A protein surface rich in charged and small polar side chains is difficult to recognize. Its groups are already well served by water, so a binder must replace the hydrogen bonds it displaces while covering what little nonpolar surface is available. Early nodulin-like protein 14 of Arabidopsis thaliana presented such a site, spread across helix, strand and loop, to an antibody Fv.

Target sequence: NEVTVGGKSGDWKIPPSSSYSFTEWAQKARFKVGDFIVFRYESGKDSVLEVTKEAYNSCNTTNPLANYTDGETKVKLDRSGPFYFISGANGHCEKGQKLSLVVISPRHSVISPAPSPVEFEDGPALAPAPIS

Starting Fv: VH: QVQLVQSGAEVKKPGASVKVSCKASGYTFTDDTMNWMRQAPGQGLEWMGWIYPGRGVTKYADKFQGRVTFTLDTSISTAYMELSRLRSDDTAVYYCARLYSGDDNRGYWGQGTLVTVSS VL: DVVMTQSPLSLPVTLGQPASISCRSSQSLLRTGNGDLLHWYLQKPGQSPQLLIYKVSNRASGVPDRFSGSGSGTDFTLKISRVEAEDVGVYYCMQSLFLPYTFGQGTKLEIK

Folding the sequences together gives this model.
């Protein structure tokens, strides 16, 4: 399955207002191992960086795990757990162009459309209730 | 409640290798980098590199490239640092650390492992 | 590699008096938005280093407000408004913007 970042608009850009958040959008989406996340943006003016949690929180663009500049970036979610993405364009991450998402482990993967923050694997153990 | 517990002190001869373990608890092992530093007696801190357990990606400082290897055993939340072809100037306390992560604004360091290299 | 240079390297201080430690980077640490990735650690005698200040001026959890940090770009300062006996140890600045991460040489603070 492919899921396009930005919901209906599908654009990877600085959010148009403080009320829009890629992370809030991601909380509504369901992610399973093997899915693809798709970023659409203008090549040459923006980029997608996959980063560590530390770099995501600090918006440090200098040491990414992967750097994509092709304008339509498809990233395979090849393991369960959290993934962190930021824009590599100067100042964009700080202005909200960043995304964290959680891929559900196969043990807790359910056939349900509703993702849940309680399925987020941050910290020890599987504490939250399953989504179906 | 984050805790990093390292293996005990080691005495090695020049040319040997040493492998230091660092067992993590109190956080999700795959969420953050595990950094390795060393401190020679009476000297300052030197960053050796990091491993990101979630992706298994490593970054080594150039000085150690080719001599140091970071590995993981995710089933027991343990990181390892192996340094080969030891020299007397590798005598140091070796630390694993979870540096600044942004969320809890704390650094967590292991207790340190003294490695002594002598003939 | 980014070289971090601390001054002074030895800092004897009378209890209750202020102390100030300088850290200079060989390359600018300026970036857009969030504060520079320059941090301060304290290593008390016989202990592992512990985080004092992150991103120039933010006190880590549990750090007293007598510690403050300032600066930008290439020049950074850690200040202790009134030195207490528990503040003895070696202070390090560290940058985490560029690999390799690099530490200053350390400043040993001692009570006179």
């Amino acid at each position: 399955n492919e899921v396009t970042v930005g919901g209906k608009s599908g654009d990877w850009k600085i959010p148009p207002s403080s009320s829009y958040s890629f992370t809030e959008w991601a909380q509504k989406a369901r992610f399973k191992v093997g899915d693809f996340i798709v970023f659409r943006y203008e090549s040459g003016k923006d980029s997608v960086l996959e980063v560590t949690k530390e770099a995501y929180n600090s918006c440090n663009t200098t040491n990414p795990l992967a750097n994509y500049t092709d304008g339509e970036t498809k990233v395979k979610l090849d393991r369960s757990g959290p993934f962190y993405f930021i824009s590599g364009a100067n100042g964009h991450c700080e202005k909200g162009q960043k995304l964290s998402l959680v891929v559900i482990s196969p043990r807790h993967s359910v056939i349900s459309p509703a993702p849940s923050p309680v399925e987020f694997e941050d910290g020890p153990a599987l504490a939250p209730a399953p989504i179906s | 409640q984050v805790q990093l517990v390292q293996s005990g002190a080691e005495v090695k001869k020049p040319g040997a290798s040493v492998k230091v373990s660092c067992k993590a608890s109190g956080y999700t092992f795959t969420d953050d980098t595990m950094n390795w530093m060393r401190q020679a007696p009476g000297q300052g801190l030197e960053w050796m590199g990091w491993i990101y357990p979630g992706r298994g990606v490593t970054k080594y400082a150039d000085k150690f490239q080719g001599r140091v290897t970071f590995t993981l055993d995710t089933s027991i939340s343990t990181a390892y640092m192996e340094l080969s072809r030891l020299r007397s100037d590798d005598t140091a306390v070796y630390y694993c650390a979870r540096l600044y992560s942004g969320d809890d604004n704390r650094g967590y360091w292991g207790q340190g492992t003294l490695v002594t290299v002598s003939s | 590699d980014v070289v971090m240079t601390q001054s002074p390297l030895s800092l004897p201080v009378t209890l209750g008096q202020p102390a100030s430690i300088s850290c200079r980077s060989s390359q600018s640490l300026l970036r857009t938005g969030n504060g520079d990735l320059l941090h301060w650690y304290l290593q008390k005698p016989g202990q592992s280093p512990q985080l004092l200040i992150y991103k120039v001026s933010n006190r880590a959890s549990g750090v007293p407000d007598r510690f403050s940090g300032s600066g930008s770009g290439t020049d950074f300062t850690l200040k202790i408004s009134r030195v207490e006996a528990e503040d003895v140890g070696v202070y390090y600045c560290m940058q985490s913007l560029f690999l390799p991460y690099t530490f200053g040489q350390g400043t040993k603070l001692e009570i006179k």

All structures and binding effects here were computed, and experiments would be needed to confirm them. Residues were numbered sequentially along each chain, without an antibody numbering scheme.

In the starting model, heavy-chain CDR-H2 covered target Thr52 and Leu65 and formed a salt bridge to target Glu50, while CDR-H3 paired with target Lys53. Light-chain CDR-L3 made backbone hydrogen bonds to target Asn60, Thr62 and Asn63. Each trial altered the best design so far, called the baseline, and was judged against it.

Binding was first evaluated for heavy-chain p.Asp31Asn, which neither helped nor hurt in the prediction. The aspartate had grazed target Lys53 and Pro82, whereas asparagine settled against the proline. Heavy-chain Asp32 gained a salt bridge to target Lys53, but light-chain Arg31 lost one to target Glu94, suggesting an even exchange. The substitution was not kept.

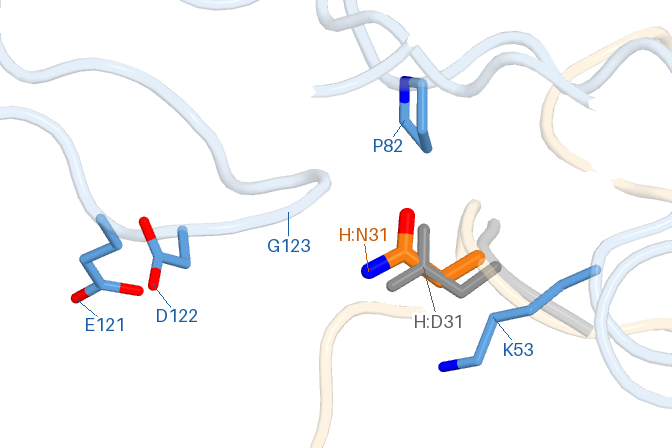
Heavy-chain p.Asp31Asn, with the old side chain gray, the new one orange, and target residues, including Lys53 and Pro82, blue. Only one of the repeated predictions is pictured each time, with dashes for its possible hydrogen bonds; the text follows the consensus of the predictions, so the two can differ.

In the second trial, heavy-chain p.Gly54Ala was predicted to make binding stronger. Alanine preserved the backbone hydrogen bond to target Arg79, and in a shifted pose heavy-chain Arg55 added another. Since alanine allows fewer backbone conformations than glycine, it may have steadied the loop. This design became the baseline.

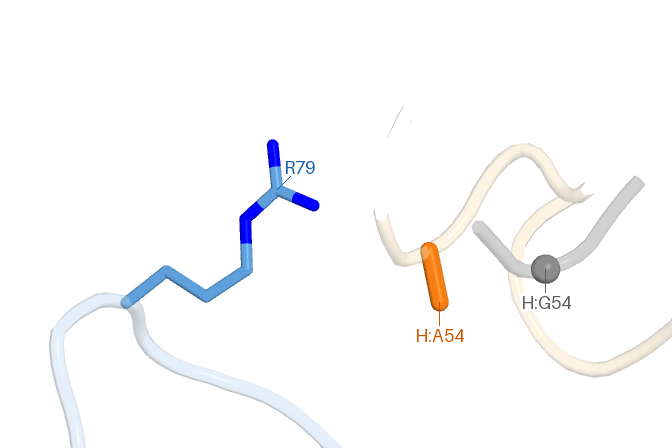
Heavy-chain p.Gly54Ala beside target Arg79.

The computed effect of heavy-chain p.Thr30Ile with light-chain p.Phe98Gln was neutral. Heavy-chain position 30 had no lasting contact before or after, and the glutamine gave up the phenylalanine's packing against target Thr62. The Fv adopted a different pose, and these contacts did not explain the even result. The baseline stood.

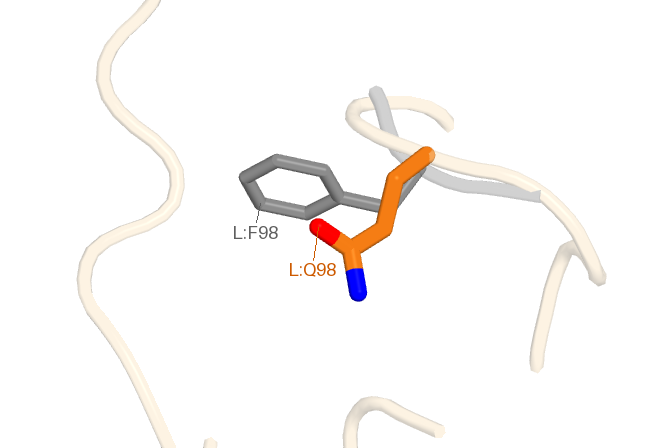
Light-chain p.Phe98Gln, with the previous binder superimposed on the new pose.

Heavy-chain p.Asp32Tyr with light-chain p.Phe98Gln seemed to diminish predicted affinity. The aspartate had touched target Lys53 and hydrogen-bonded to the backbone of target Glu54, but tyrosine found no stable partner here. Although the glutamine still met target Thr62, light-chain Leu37 left target Ser58 and Asn60. The trial could not apportion the loss, and the pair was discarded.

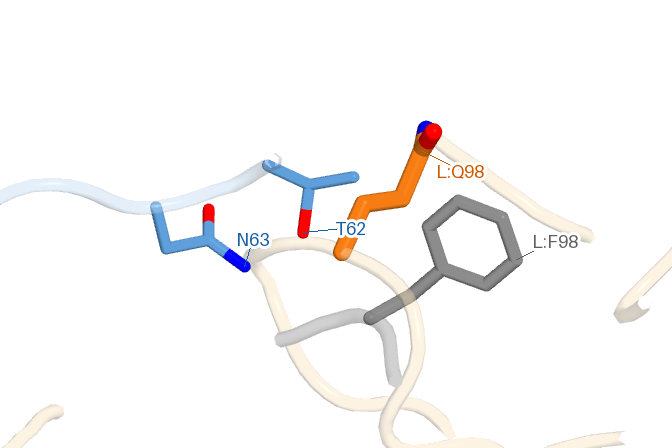
Light-chain p.Phe98Gln near target Thr62 and Asn63.

Introduced into the baseline, heavy-chain p.Thr33Ser conserved the modelled affinity. Serine lacks threonine's methyl group and no longer rested against target Thr52, but it kept the hydrogen bond to target Glu54 and added a backbone one. The polar gain may have offset the lost packing. Threonine was retained.

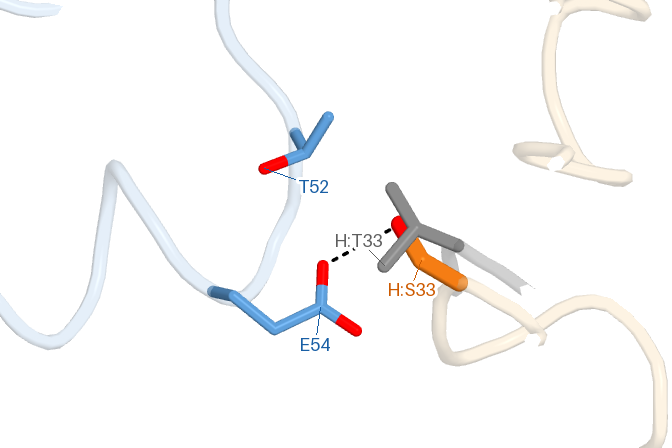
Heavy-chain p.Thr33Ser with target Thr52 and Glu54.

Binding was next computed for heavy-chain p.Trp50Tyr and p.Tyr52Leu, which together hurt it greatly. Position 50 still reached target Thr52. At position 52, however, tyrosine had covered target Thr52 and Leu65 and hydrogen-bonded to the backbone of target Lys53, while the shorter leucine only brushed the first two. Loss of the ring and hydroxyl was a plausible cause, though not isolated. Neither substitution was kept.

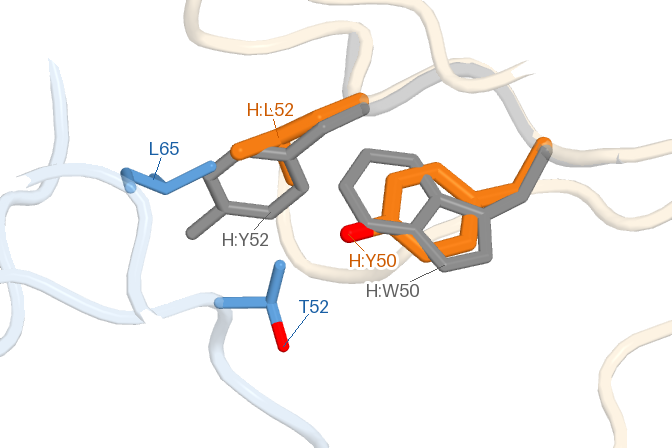
Heavy-chain p.Trp50Tyr and p.Tyr52Leu near target Thr52 and Leu65, with the previous binder overlaid on the new pose.

On the next prediction, heavy-chain p.Arg106Ser with light-chain p.Leu97Lys made binding little different. Heavy-chain position 106 had no persistent contact in either form. The lysine kept backbone hydrogen bonds to target Asn60 and Asn63 but lost leucine's contacts with target Thr62. New light-chain hydrogen bonds to target Gly91 and Asn63 perhaps compensated. The baseline was unchanged.

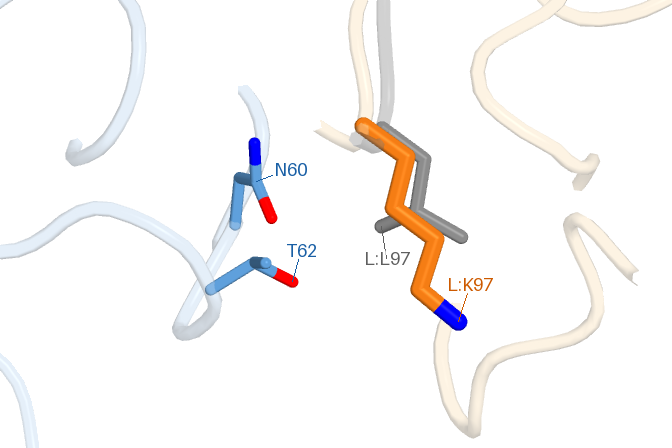
Light-chain p.Leu97Lys beside target Asn60 and Thr62.

Judged against the baseline, the predicted effect of heavy-chain p.Asp32Tyr and p.Leu99Phe was an improvement. Tyrosine now lay against target Lys53 and hydrogen-bonded to it, and a negative charge next to target Glu54 was gone. Relief of that repulsion may have helped heavy-chain Thr33 gain packing and a backbone hydrogen bond with the same glutamate. Neither leucine nor phenylalanine at position 99 held a target contact, so any contribution there was presumably indirect. Both substitutions were carried forward, their separate effects unresolved.

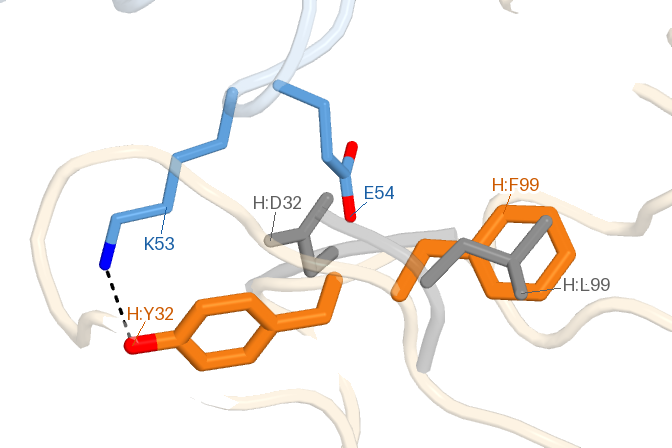
Heavy-chain p.Asp32Tyr and p.Leu99Phe with target Lys53 and Glu54.

Light-chain p.Leu97Lys and p.Phe98Gln together appeared to diminish computed affinity sharply. Both original residues had leaned on target Thr62, and the leucine had made backbone hydrogen bonds to target Asn60 and Thr62. In the different pose that resulted, neither replacement stayed in contact. Two adjacent polar substitutions may have unseated CDR-L3, and the pair was rejected.

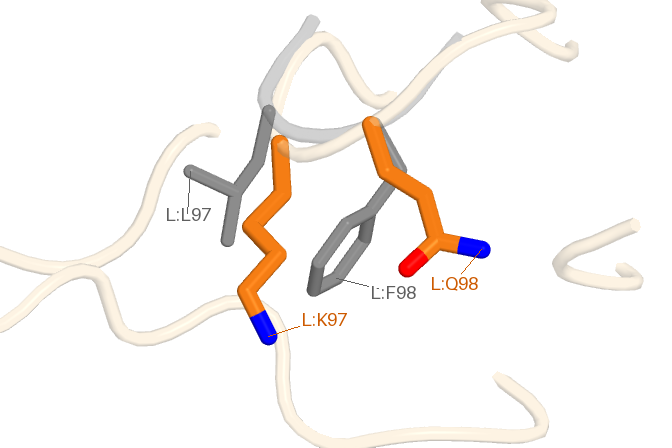
Light-chain p.Leu97Lys and p.Phe98Gln, with the previous binder superimposed on the new pose.

Placed in the baseline, heavy-chain p.Arg55His severely compromised predicted affinity. Arginine had formed salt bridges with target Glu50 and Asp78 while lying against target Leu65 and Phe83. Histidine, shorter and mostly uncharged at neutral pH, was probably unable to do the same, although the pose was too uncertain to assign new contacts. Arginine stayed.

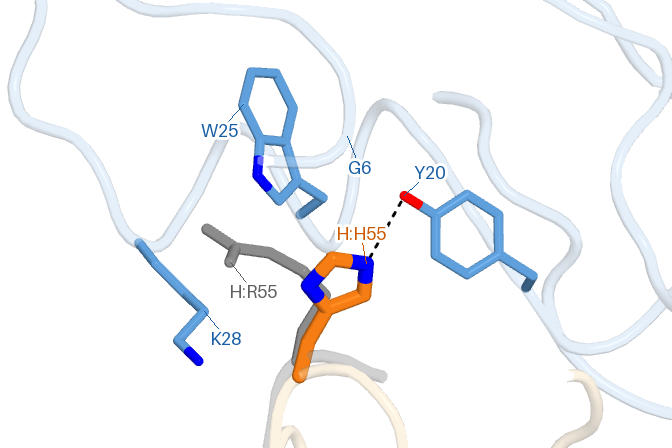
Heavy-chain p.Arg55His with target Gly6, Tyr20, Trp25 and Lys28, the previous binder overlaid on the new pose.

Binding was modelled for heavy-chain p.Arg106Ser with light-chain p.Phe98Gln, which hurt it badly. The arginine had held no steady contact, whereas the phenylalanine had covered target Thr62, making the ring the likelier loss. No reliable pose emerged to check that inference, and the pair was dropped.

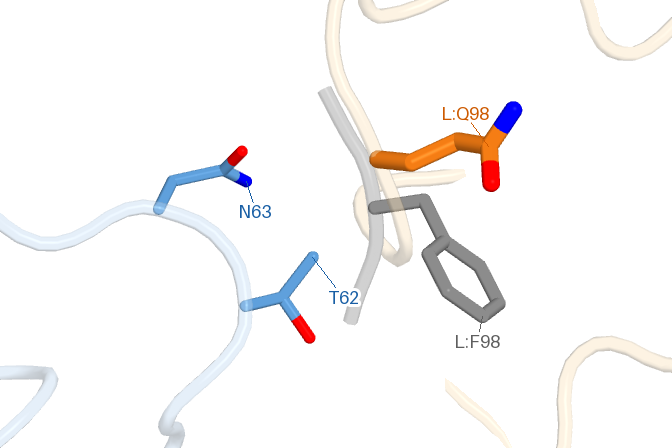
Light-chain p.Phe98Gln with target Thr62 and Asn63.

Heavy-chain p.Ala54Gln and p.Gly56Glu were predicted to leave binding about the same. Glutamine exchanged alanine's packing against target Pro82 for hydrogen bonds to target Arg79, Ser80 and Pro82. Glutamate formed a salt bridge with target Arg79, which glycine had scarcely reached. The cost of dehydrating and ordering two flexible polar side chains may have cancelled these gains. The baseline remained.

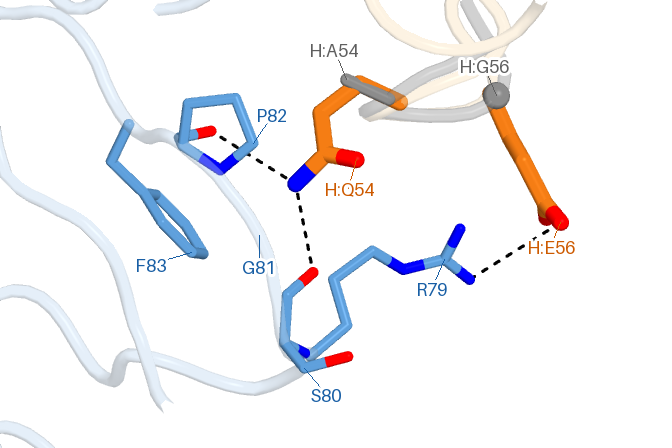
Heavy-chain p.Ala54Gln and p.Gly56Glu along the target segment from Arg79 to Phe83.

The effect of heavy-chain p.Tyr32His and p.Tyr52Leu on computed binding was a reduction. Histidine stayed against target Lys53 without the tyrosine's hydrogen bond, and leucine again made only glancing contact with target Thr52 and Leu65. As the pose shifted, heavy-chain Arg55 lost target Leu65, Asp78 and Phe83. Polar contacts gained elsewhere apparently did not make up the difference, and both tyrosines were retained.

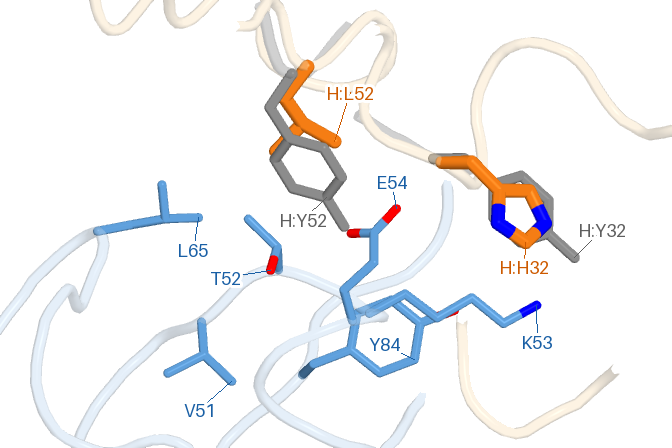
Heavy-chain p.Tyr32His and p.Tyr52Leu among target Thr52, Lys53, Glu54, Leu65 and Tyr84.

Tested alone, light-chain p.Phe98Gln seemed to diminish predicted affinity greatly. Packing against target Thr62 disappeared and the Fv took a different pose. This substitution was therefore enough to account for the large losses in the pairs that included it on this baseline, though its earlier tolerance alongside heavy-chain p.Thr30Ile remained unexplained. The phenylalanine, whose rigid ring may have helped seat the loop, was kept.

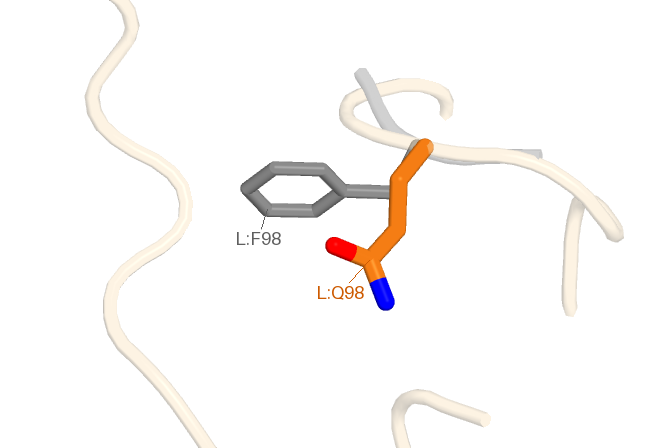
Light-chain p.Phe98Gln, with the previous binder overlaid on the new pose.

Introduced into the Fv, heavy-chain p.Arg55Tyr gave an expected affinity that was severely compromised. No dependable pose was found. Tyrosine offered a broad surface for packing but no positive charge for target Glu50 and Asp78. Together with the histidine result, this suggested a need for arginine's charge and reach, and the baseline stood.

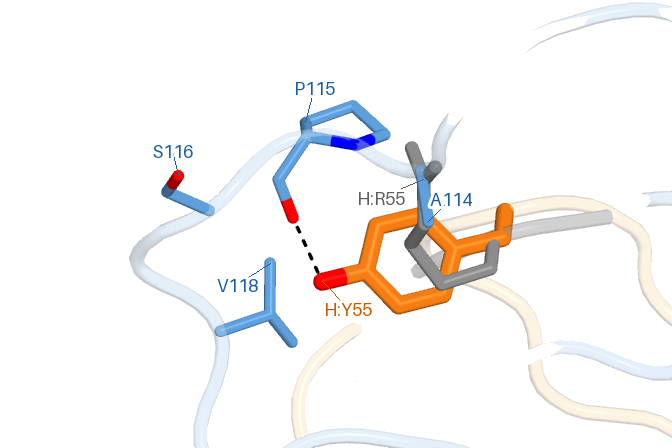
Heavy-chain p.Arg55Tyr with target Ala114, Pro115, Ser116 and Val118, the previous binder superimposed on the new pose.

Binding was evaluated for heavy-chain p.Thr30Ile with light-chain p.Leu97Lys, which helped it in the prediction. Isoleucine reached the nonpolar ring of target Pro82, where threonine had made no lasting contact. Lysine preserved leucine's packing against target Thr62, plausibly through its methylene groups, and extended the backbone hydrogen bonding from target Asn60 and Thr62 to Asn63. Heavy-chain Asp103 also gained a hydrogen bond to target Asn57. Neither substitution could be credited alone, and both entered the baseline.

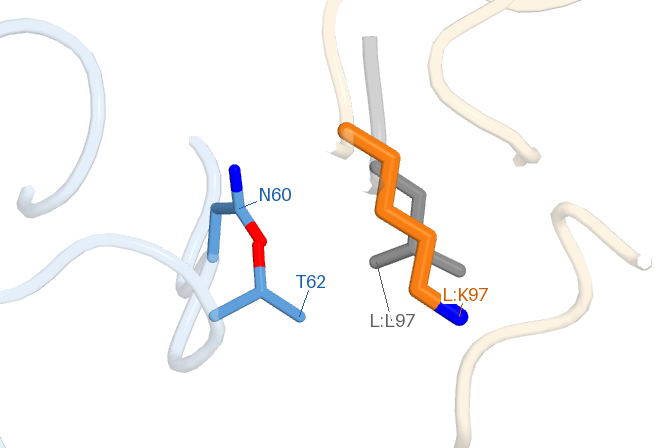
Light-chain p.Leu97Lys near target Asn60 and Thr62.

Heavy-chain p.Ser101Tyr was predicted to make binding far weaker. Serine had made a backbone hydrogen bond to target Asn57, whereas tyrosine merely skimmed target Glu54, and heavy-chain Thr33 lost its hold on that glutamate. The bulky ring may have pushed the loops away from the helix. New contacts between heavy-chain Thr28 and the target's C-terminal stretch did not compensate, and serine was retained.

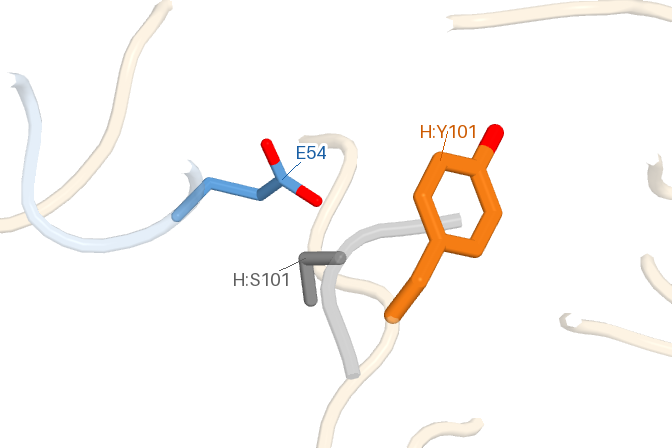
Heavy-chain p.Ser101Tyr beside target Glu54.

The best design overall thus carried heavy-chain p.Thr30Ile, p.Asp32Tyr, p.Gly54Ala and p.Leu99Phe, with light-chain p.Leu97Lys. It was predicted to bind far better than the starting Fv, and its interface was modelled with confidence.

Final Fv: VH: QVQLVQSGAEVKKPGASVKVSCKASGYTFIDYTMNWMRQAPGQGLEWMGWIYPARGVTKYADKFQGRVTFTLDTSISTAYMELSRLRSDDTAVYYCARFYSGDDNRGYWGQGTLVTVSS VL: DVVMTQSPLSLPVTLGQPASISCRSSQSLLRTGNGDLLHWYLQKPGQSPQLLIYKVSNRASGVPDRFSGSGSGTDFTLKISRVEAEDVGVYYCMQSKFLPYTFGQGTKLEIK

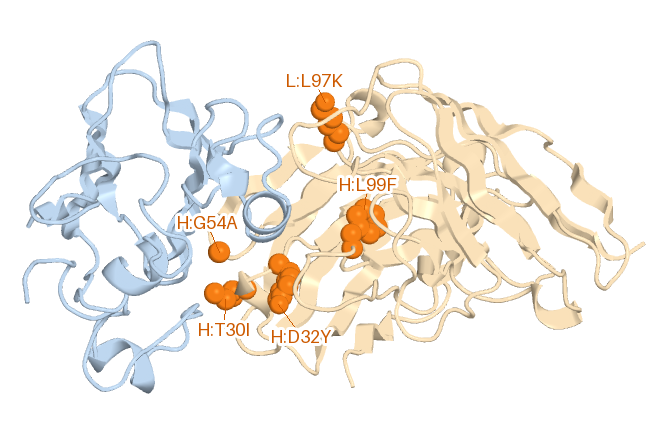
The final complex, with the target pale blue, the binder pale orange, and side chains that differ from the start as orange spheres.

In the heavy chain, the predictions favored a long cation at position 55 to span target Glu50 and Asp78, even with target Arg79 nearby, and tyrosine at position 52, alongside Trp50, over the patch formed by target Thr52 and Leu65. At the target helix bearing Lys53, Glu54 and Asn57, they favored tyrosine at heavy-chain position 32, accompanied by phenylalanine at 99, with a small hydroxyl residue at 33 and a compact serine at 101. Near target Pro82, alanine was preferred to glycine at heavy-chain position 54, and isoleucine at 30 supplied nonpolar contact.

In the light chain, the predictions favored a CDR-L3 backbone aligned with target Asn60, Thr62 and Asn63, with phenylalanine at position 98 and either leucine or lysine at 97. They argued against glutamine at light-chain position 98, histidine or tyrosine at heavy-chain position 55, tyrosine at heavy-chain position 101, and combinations placing leucine at heavy-chain position 52. Extra polar contacts around target Arg79 did not by themselves ensure a gain. On this polar surface, the favored designs preserved their backbone hydrogen bonds and supported them with close side-chain packing.